The binder covers a helical face and an adjoining proline-containing loop on its target, a DUF3168 domain-containing protein from Pseudomonadota. The binder is a nanobody, and both chains are numbered sequentially as shown, not by an antibody scheme.

Target sequence: MTNASFALQSAVFAALCADETMQSLVGVPPRLYDAVPPNPVFPYAVLGDGSETNAGTATEESSEHILTLTAWSQNGGHAESKSIADAIRFRLNNATLSLDGHALVDLRFVDCDYARQTDGETYSAKLRFRAVTEPI

Starting nanobody: QVQLVESGGGLVQAGGSLRLSCVVSGSISSSNTLGWYRQAPGKQRELVAAIASNGYTDYVDSVKGRFTISKDNAKKTVYLQMNSLKPEDTADYFCNLAIYRYGAEEVWGQGTQVTVSS

A model of the two together, with the target as the first chain:
């Protein structure tokens, strides 16, 4: 049985890698990582930390997930990281995704935090999504 | 079930050209990316060129302007035209298919050796 969090992460990864706007922004194949390689080429995006919380009842199993994605850019300001964040938000908010062994009940954008890093050259956009899954 | 078979490698003088071919057998029914990677002795495998199902391409900087990736959907074949070859291009070249469904599923070929002599 595939873990719900892994099934969700895998489906999100596949959806973003196949997305035309993501390909135009972060390359072919898209530079979307779970583990960032050494000396990554900018821009890129990362599947970050998340959580899974039991959202079931006595009679129905369900999980609530928080998942995080971060876009990283070194293109002279916030514009590139914001464009990548917009592409991620557009593709994932209210999306219908096929998860192995689970149903995706809901996938909603929560917030995004934009930051310039202490090196003064690197810009980030950190998105959070809430998802609800049920086993099938 | 899907297999990749590379051909076209060999020995060539610097400044010469080679065309690599990768034939895809089996069914590809979803969004995918086909690509060429290379690995020189003692180095990590690196992306050389890739082409997405929508036609977008990308190249590593060191080959831009010299290498061209293309595909023939009818023949289920992806090509890498390598011009102006340099000794630094010497490597095993691998065809890769990424299929995007429940995650990325990758298929690799066995590779074809390209040797560029000075």
């Amino acid at each position: 049985m595939t873990n719900a969090s892994f099934a969700l992460q895998s489906a999100v990864f596949a959806a973003l890698c196949a997305d035309e706007t993501m390909q135009s922004l972060v390359g072919v194949p898209p530079r979307l990582y779970d583990a960032v390689p050494p000396n990554p080429v900018f821009p890129y995006a990362v599947l970050g930390d998340g959580s899974e919380t039991n959202a079931g009842t006595a009679t129905e199993e369900s999980s609530e997930h928080i998942l995080t994605l971060t876009a990283w850019s070194q293109n002279g300001g916030h514009a590139e990281s914001k464009s990548i964040a917009d592409a991620i938000r557009f593709r994932l908010n209210n999306a219908t995704l096929s998860l192995d062994g689970h149903a995706l009940v809901d996938l909603r954008f929560v917030d995004c935090d934009y930051a310039r890093q202490t090196d003064g050259e690197t810009y980030s956009a950190k998105l959070r999504f809430r998802a609800v899954t049920e086993p099938i | 079930q899907v297999q990749l078979v590379e051909s076209g490698g060999g020995l060539v003088q610097a400044g010469g050209s080679l065309r690599l071919s990768c034939v895809v057998s089996g069914s590809i029914s979803s969004s995918n990316t086909l690509g060429w990677y290379r690995q020189a002795p003692g180095k990590q495998r690196e992306l050389v060129a890739a082409i997405a199902s929508n036609g977008y391409t990308d190249y590593v900087d060191s080959v831009k302007g010299r290498f061209t990736i293309s595909k023939d959907n009818a023949k289920k074949t992806v090509y890498l035209q390598m011009n102006s070859l340099k000794p630094e291009d010497t490597a095993d070249y691998f065809c890769n298919l990424a299929i995007y469904r429940y995650g990325a599923e990758e298929v690799w070929g066995q590779g074809t050796q390209v040797t560029v002599s000075s």

At the outset, the nanobody's CDR3 lies along the helical face, while CDR1, CDR2 and framework residue L47 gather around V28 and P29 of the target loop. Each candidate is made from the incumbent, the best design so far, and is compared with it. All structures and outcomes here are computed predictions, not measurements.

The first candidate carries Y100M, replacing a CDR3 tyrosine that rests on target A14, C17 and A18. The substitution leaves the nanobody a weaker predicted binder, and the starting design is retained. The variant cannot be placed reliably on the target. A flexible methionine may be a poor substitute for a broad ring over these small helical side chains.

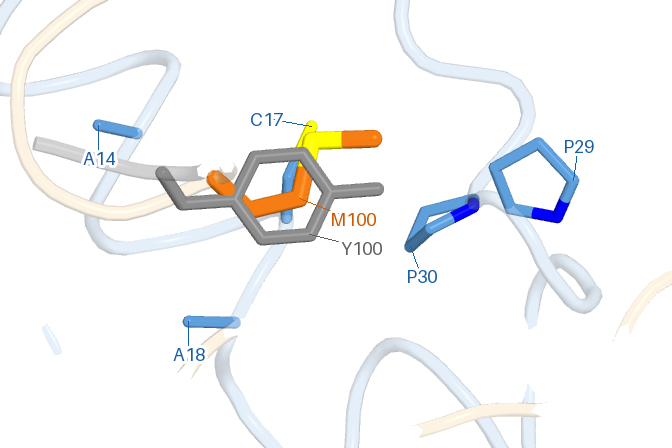
Y100M is overlaid on the earlier pose near target A14, C17 and A18, with the old side chain gray, the new one orange and target residues blue. Here and below, any dashes link polar atoms that lie close in one sampled model; a bond that most other predictions lack is treated as absent in the text.

N32Y alters a CDR1 asparagine that has no persistent contact with the target. As a result, predicted affinity increases, and this candidate becomes the incumbent. The tyrosine makes no persistent contact either, so the contacts do not explain the gain.

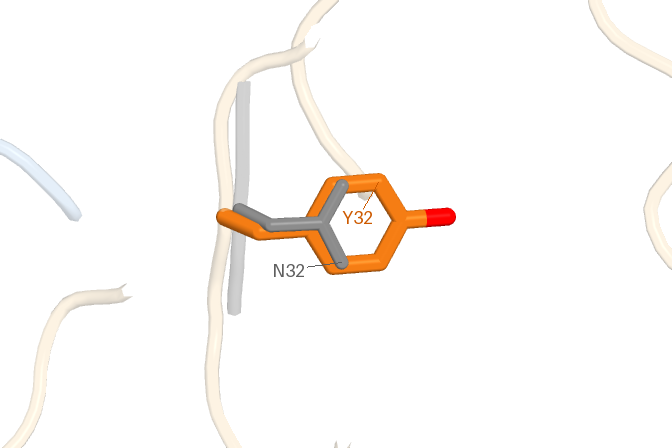
N32Y is shown with no target residue near enough to draw.

T33M replaces the neighboring CDR1 threonine, which sits against target P29. It would seem to leave modelled affinity far lower, and it is discarded. No dependable binding pose emerges, possibly because the space beside the proline cannot take a longer side chain.

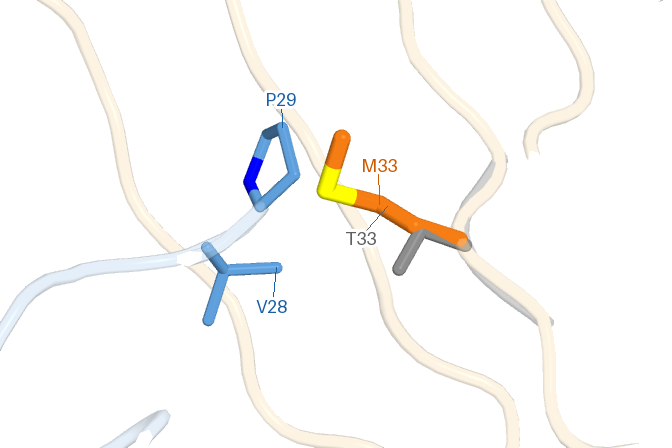
T33M is overlaid on the earlier pose beside target V28 and P29.

T33E puts glutamate in place of the same threonine against target P29. The computed binding call is a large loss, so threonine stays. Again the complex is ill defined. Burying a charge beside proline could be costly, but since neutral methionine also fares badly, added length or loss of the threonine's own fit is the likelier shared cause.

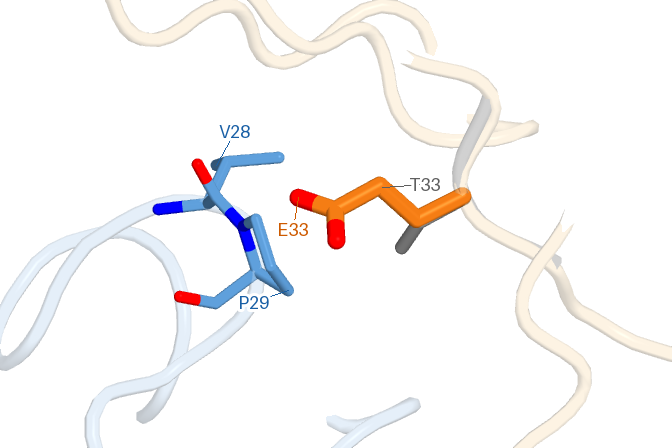
T33E is overlaid on the earlier pose beside target V28 and P29.

Y56R exchanges a CDR2 tyrosine that contacts target E20, Q23 and S24 in the incumbent. It makes the nanobody a stronger predicted binder and is carried forward with N32Y. The arginine keeps target Q23 and S24, gives up E20 and reaches V28. Its long aliphatic stem plausibly suits the valine, while its charged tip tolerates the polar surroundings.

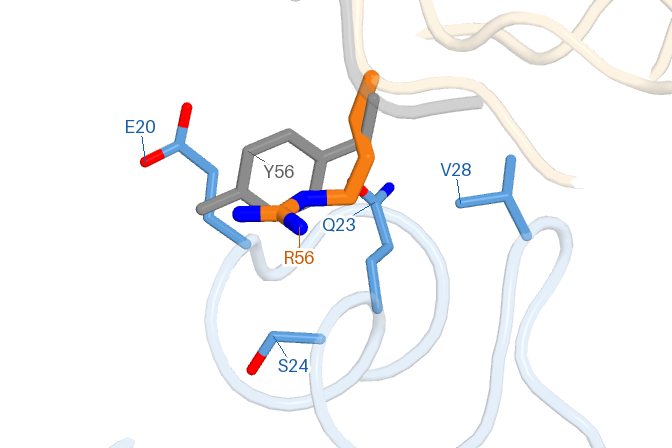
Y56R is shown with target E20, Q23, S24 and V28.

The next candidate combines I51V, N54D, T57K and Y102M. In CDR2, I51 and T57 only graze target V28, and N54 hydrogen-bonds to target Q23. In CDR3, Y102 shares a backbone hydrogen bond with target A11 and lies against target S98, L99 and D100. With these substitutions, expected affinity decreases sharply, and none is kept.

Binder D54 lacks the bond to Q23 and sits against the like-charged target E20. M102 keeps the backbone bond but loses target L99, V51 and K57 remain marginal, and binder S31 gains contact with target A18. Repulsion at position 54 is a reasonable suspect, although its effect is not isolated.

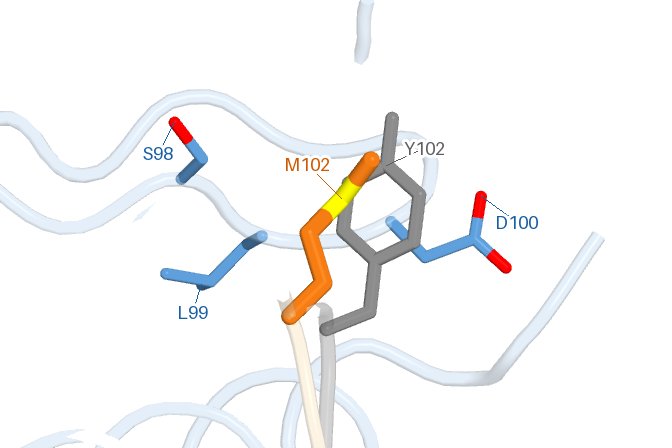
Y102M is shown with target S98, L99 and D100.

A104R enlarges a CDR3 alanine that rests on target F13. This appears to leave predicted affinity much lower, and the incumbent stands. The pose shifts, and the arginine merely brushes target F13, P29, P30 and Y33. Binder Y100 gains target F13 and P30 but loses A18, Y102 leaves target S98, and D58 loses its hydrogen bond to the target V28 backbone. In this setting, the arginine seems to displace the binder without finding a firm hold of its own.

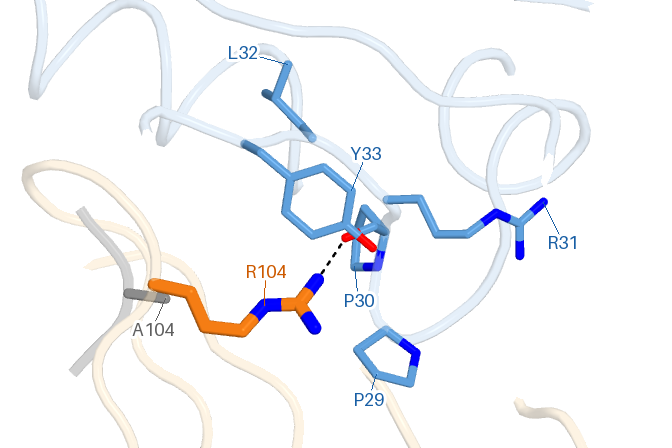
A104R is shown near target P29, P30, L32 and Y33, with the old binder overlaid on the new pose.

G103D adds a side chain to a CDR3 glycine that lightly touches target S10 and A14. The predicted binding call is a loss, and the candidate is set aside. The aspartate only skims target F13. Binder S31 gains target A18, but D58 loses its bond to the target V28 backbone and Y100 loses target A14. Here the aspartate may disturb CDR3 while offering little in return.

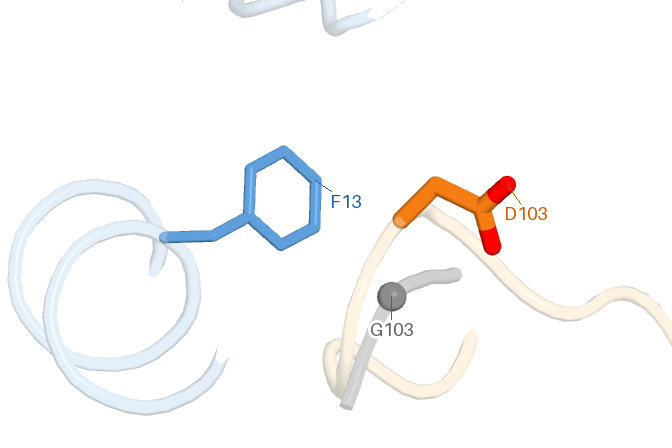
G103D is shown near target F13, with the old binder overlaid on the new pose.

Another candidate joins S31V and A98Q to G103D and A104R. Beforehand, binder S31 grazes target A18, A98 has no persistent contact, G103 grazes target S10 and A14, and A104 rests on target F13. Together the substitutions yield a stronger predicted binder, and all four pass into the incumbent.

Binder V31 now sits on target A18, Q98 meets target P29, and R104 hydrogen-bonds to the backbone of target P30 and L32, although D103 lies near the like-charged target D34. Binder Y100 trades target A14 and A18 for F13 and P30, Y102 reaches target F6, and D58 loses its bond to the target V28 backbone. Two substitutions that are unfavorable alone thus belong to a favorable set. The added contacts at positions 31 and 98 may support an arrangement in which arginine can engage the loop, but no single change can be credited.

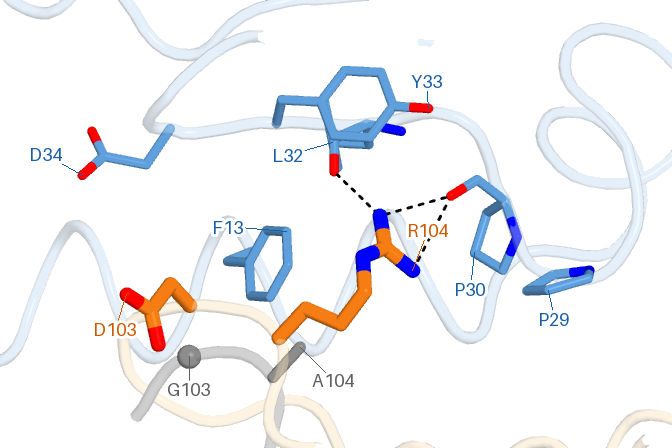
A104R and G103D are shown near target F13, P30, L32 and D34, with the old binder overlaid on the new pose.

A50M lengthens a CDR2 alanine that sits against target V28. As a result, computed affinity falls steeply, and alanine is retained. No reliable pose is found, which suggests that the valine fits too closely to leave room for methionine.

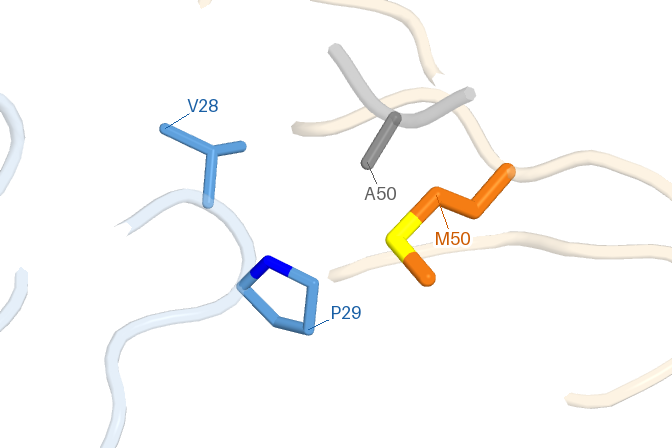
A50M is shown with target V28 and P29.

A50F, D58Y, R101G and Y102R are then introduced together. Binder A50 and D58 both contact target V28, R101 brushes target S10 and F13, and Y102 lies on target F6 and Q9, hydrogen-bonding to the latter. The set would seem to leave predicted affinity far lower and is rejected. The binder's placement is too uncertain to assign contacts. Crowding at position 50 would agree with A50M, although the other substitutions may also contribute.

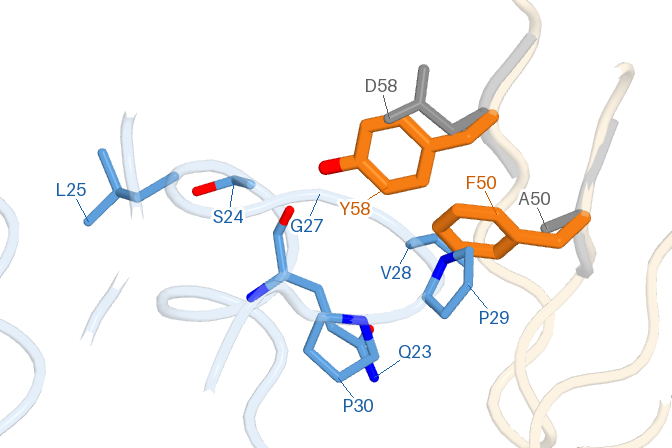
D58Y and A50F are overlaid on the earlier pose near target S24, G27, V28 and P29.

A further candidate carries N54S, D58P, R101F and D103I. In the incumbent, N54 hydrogen-bonds to target Q23, D58 contacts target V28, R101 grazes target S10 and F13, and D103 lies near target D34. The modelled binding call is a large loss, and the incumbent is unchanged. No convincing complex forms. Any relief of charge repulsion may be outweighed by shortening the partner of Q23 or constraining the backbone with proline, but these effects cannot be separated.

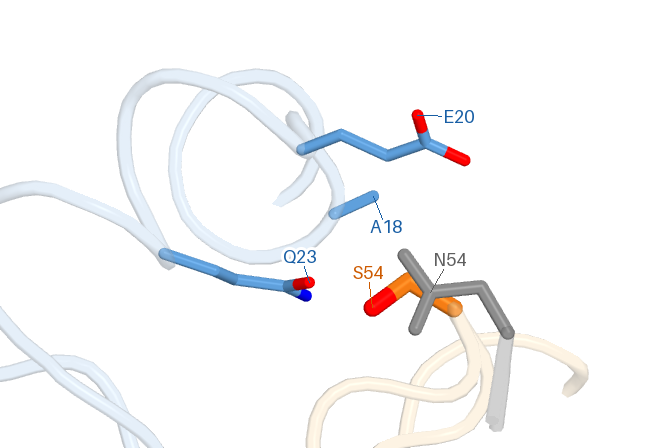
N54S is overlaid on the earlier pose near target A18, E20 and Q23.

T33I, Q98L, Y102R and D103G change two binder residues that touch target P29, the tyrosine on target F6 and Q9, and the aspartate near target D34. They leave the nanobody a much weaker predicted binder and are dropped. Without a trustworthy pose, the cause is unclear. Isoleucine may crowd position 33, in keeping with the earlier substitutions there, and removing the tyrosine ring may add to the cost.

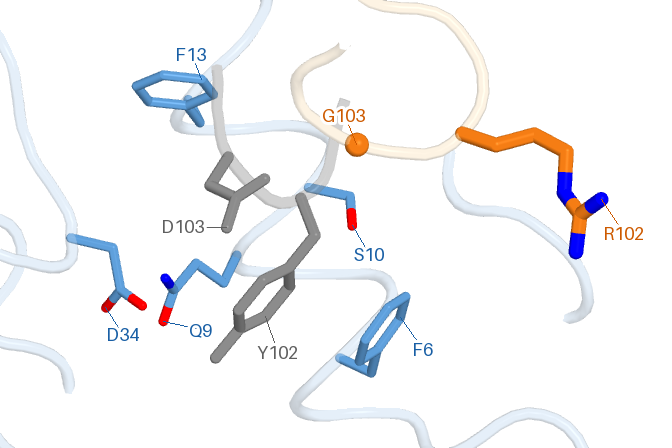
Y102R and D103G are overlaid on the earlier pose near target F6, Q9, F13 and D34.

Y100I replaces the CDR3 tyrosine, which now contacts target F13, C17 and P30. Expected affinity decreases greatly as a result, so tyrosine stays. The variant has no well-defined pose. As with methionine, hydrophobicity alone appears insufficient, and the flat ring may be needed to span this surface.

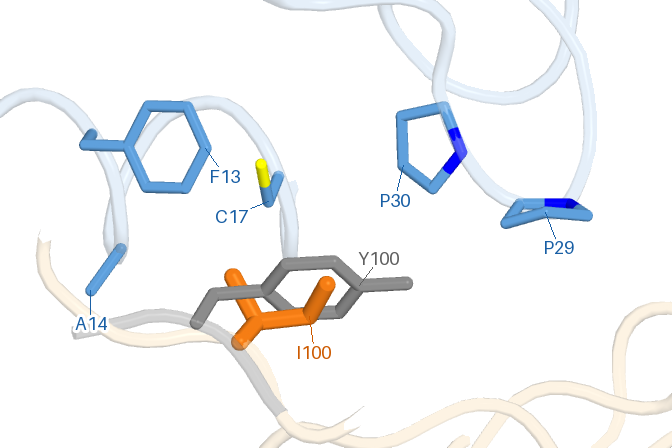
Y100I is shown with target F13, A14, C17, P29 and P30.

A52S, T57R, Q98V and D103N span CDR2 and CDR3. Binder A52 grazes target Q23 and V28, T57 grazes V28, Q98 rests on target P29, and D103 neighbors target D34. The combination appears to leave modelled affinity far lower and is not adopted.

Binder S52 only brushes target Q23, R57 has no persistent contact, V98 keeps P29, and N103 lightly touches target F13 and D34. Binder V31 gains target C17, R104 gains target Y33, and Y100 hydrogen-bonds to the target P30 backbone. However, binder L47 and A50 lose target P29 and V28, respectively, and N54 loses its bond to target Q23. The new contacts apparently cannot make up for this loosening on the CDR2 side.

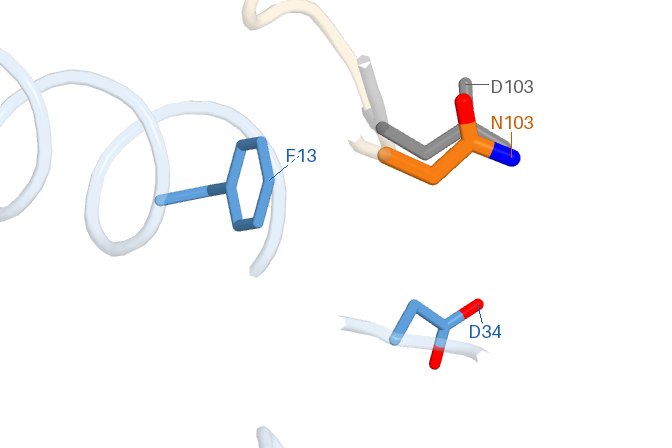
D103N is shown with target F13 and D34.

The best design overall carries S31V, N32Y, Y56R, A98Q, G103D and A104R. It is predicted to bind far better than the starting nanobody, and its interface is modelled with confidence.

Final nanobody: QVQLVESGGGLVQAGGSLRLSCVVSGSISSVYTLGWYRQAPGKQRELVAAIASNGRTDYVDSVKGRFTISKDNAKKTVYLQMNSLKPEDTADYFCNLQIYRYDREEVWGQGTQVTVSS

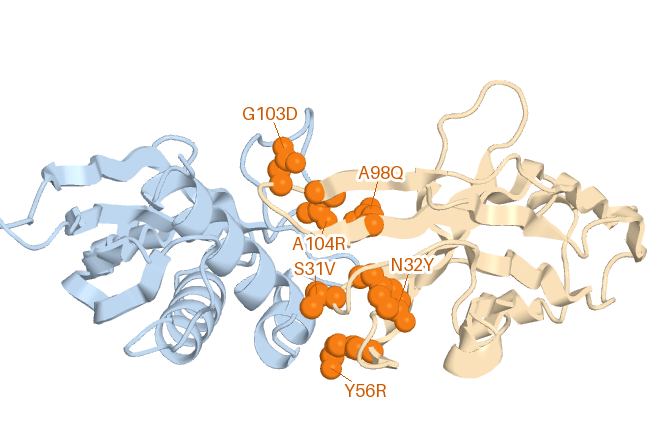
The final complex is shown with the target pale blue, the binder pale orange and the side chains that differ from the start as orange spheres.

Against this target, the predictions favor a close fit around loop residues V28 and P29, made by small side chains at binder T33 and A50 together with L47, D58 and Q98. On the helices, they favor a neutral hydrogen-bonding asparagine at binder 54 for target Q23, and arginine at 56 across target Q23 and S24, extending to V28. Tyrosine is preferred at binder 100, over target F13, C17 and P30, and probably at 102, over target F6 and Q9, although 102 is never varied alone. Binder Y32 helps without evident contact. Valine at 31 on target A18 and arginine at 104 on the target loop backbone are supported only as a set with binder Q98 and D103. The predictions disfavor longer side chains at binder 33 and 50, aliphatic replacements at 100, G103D or A104R on its own and, less certainly, an acid at 54 beside target E20.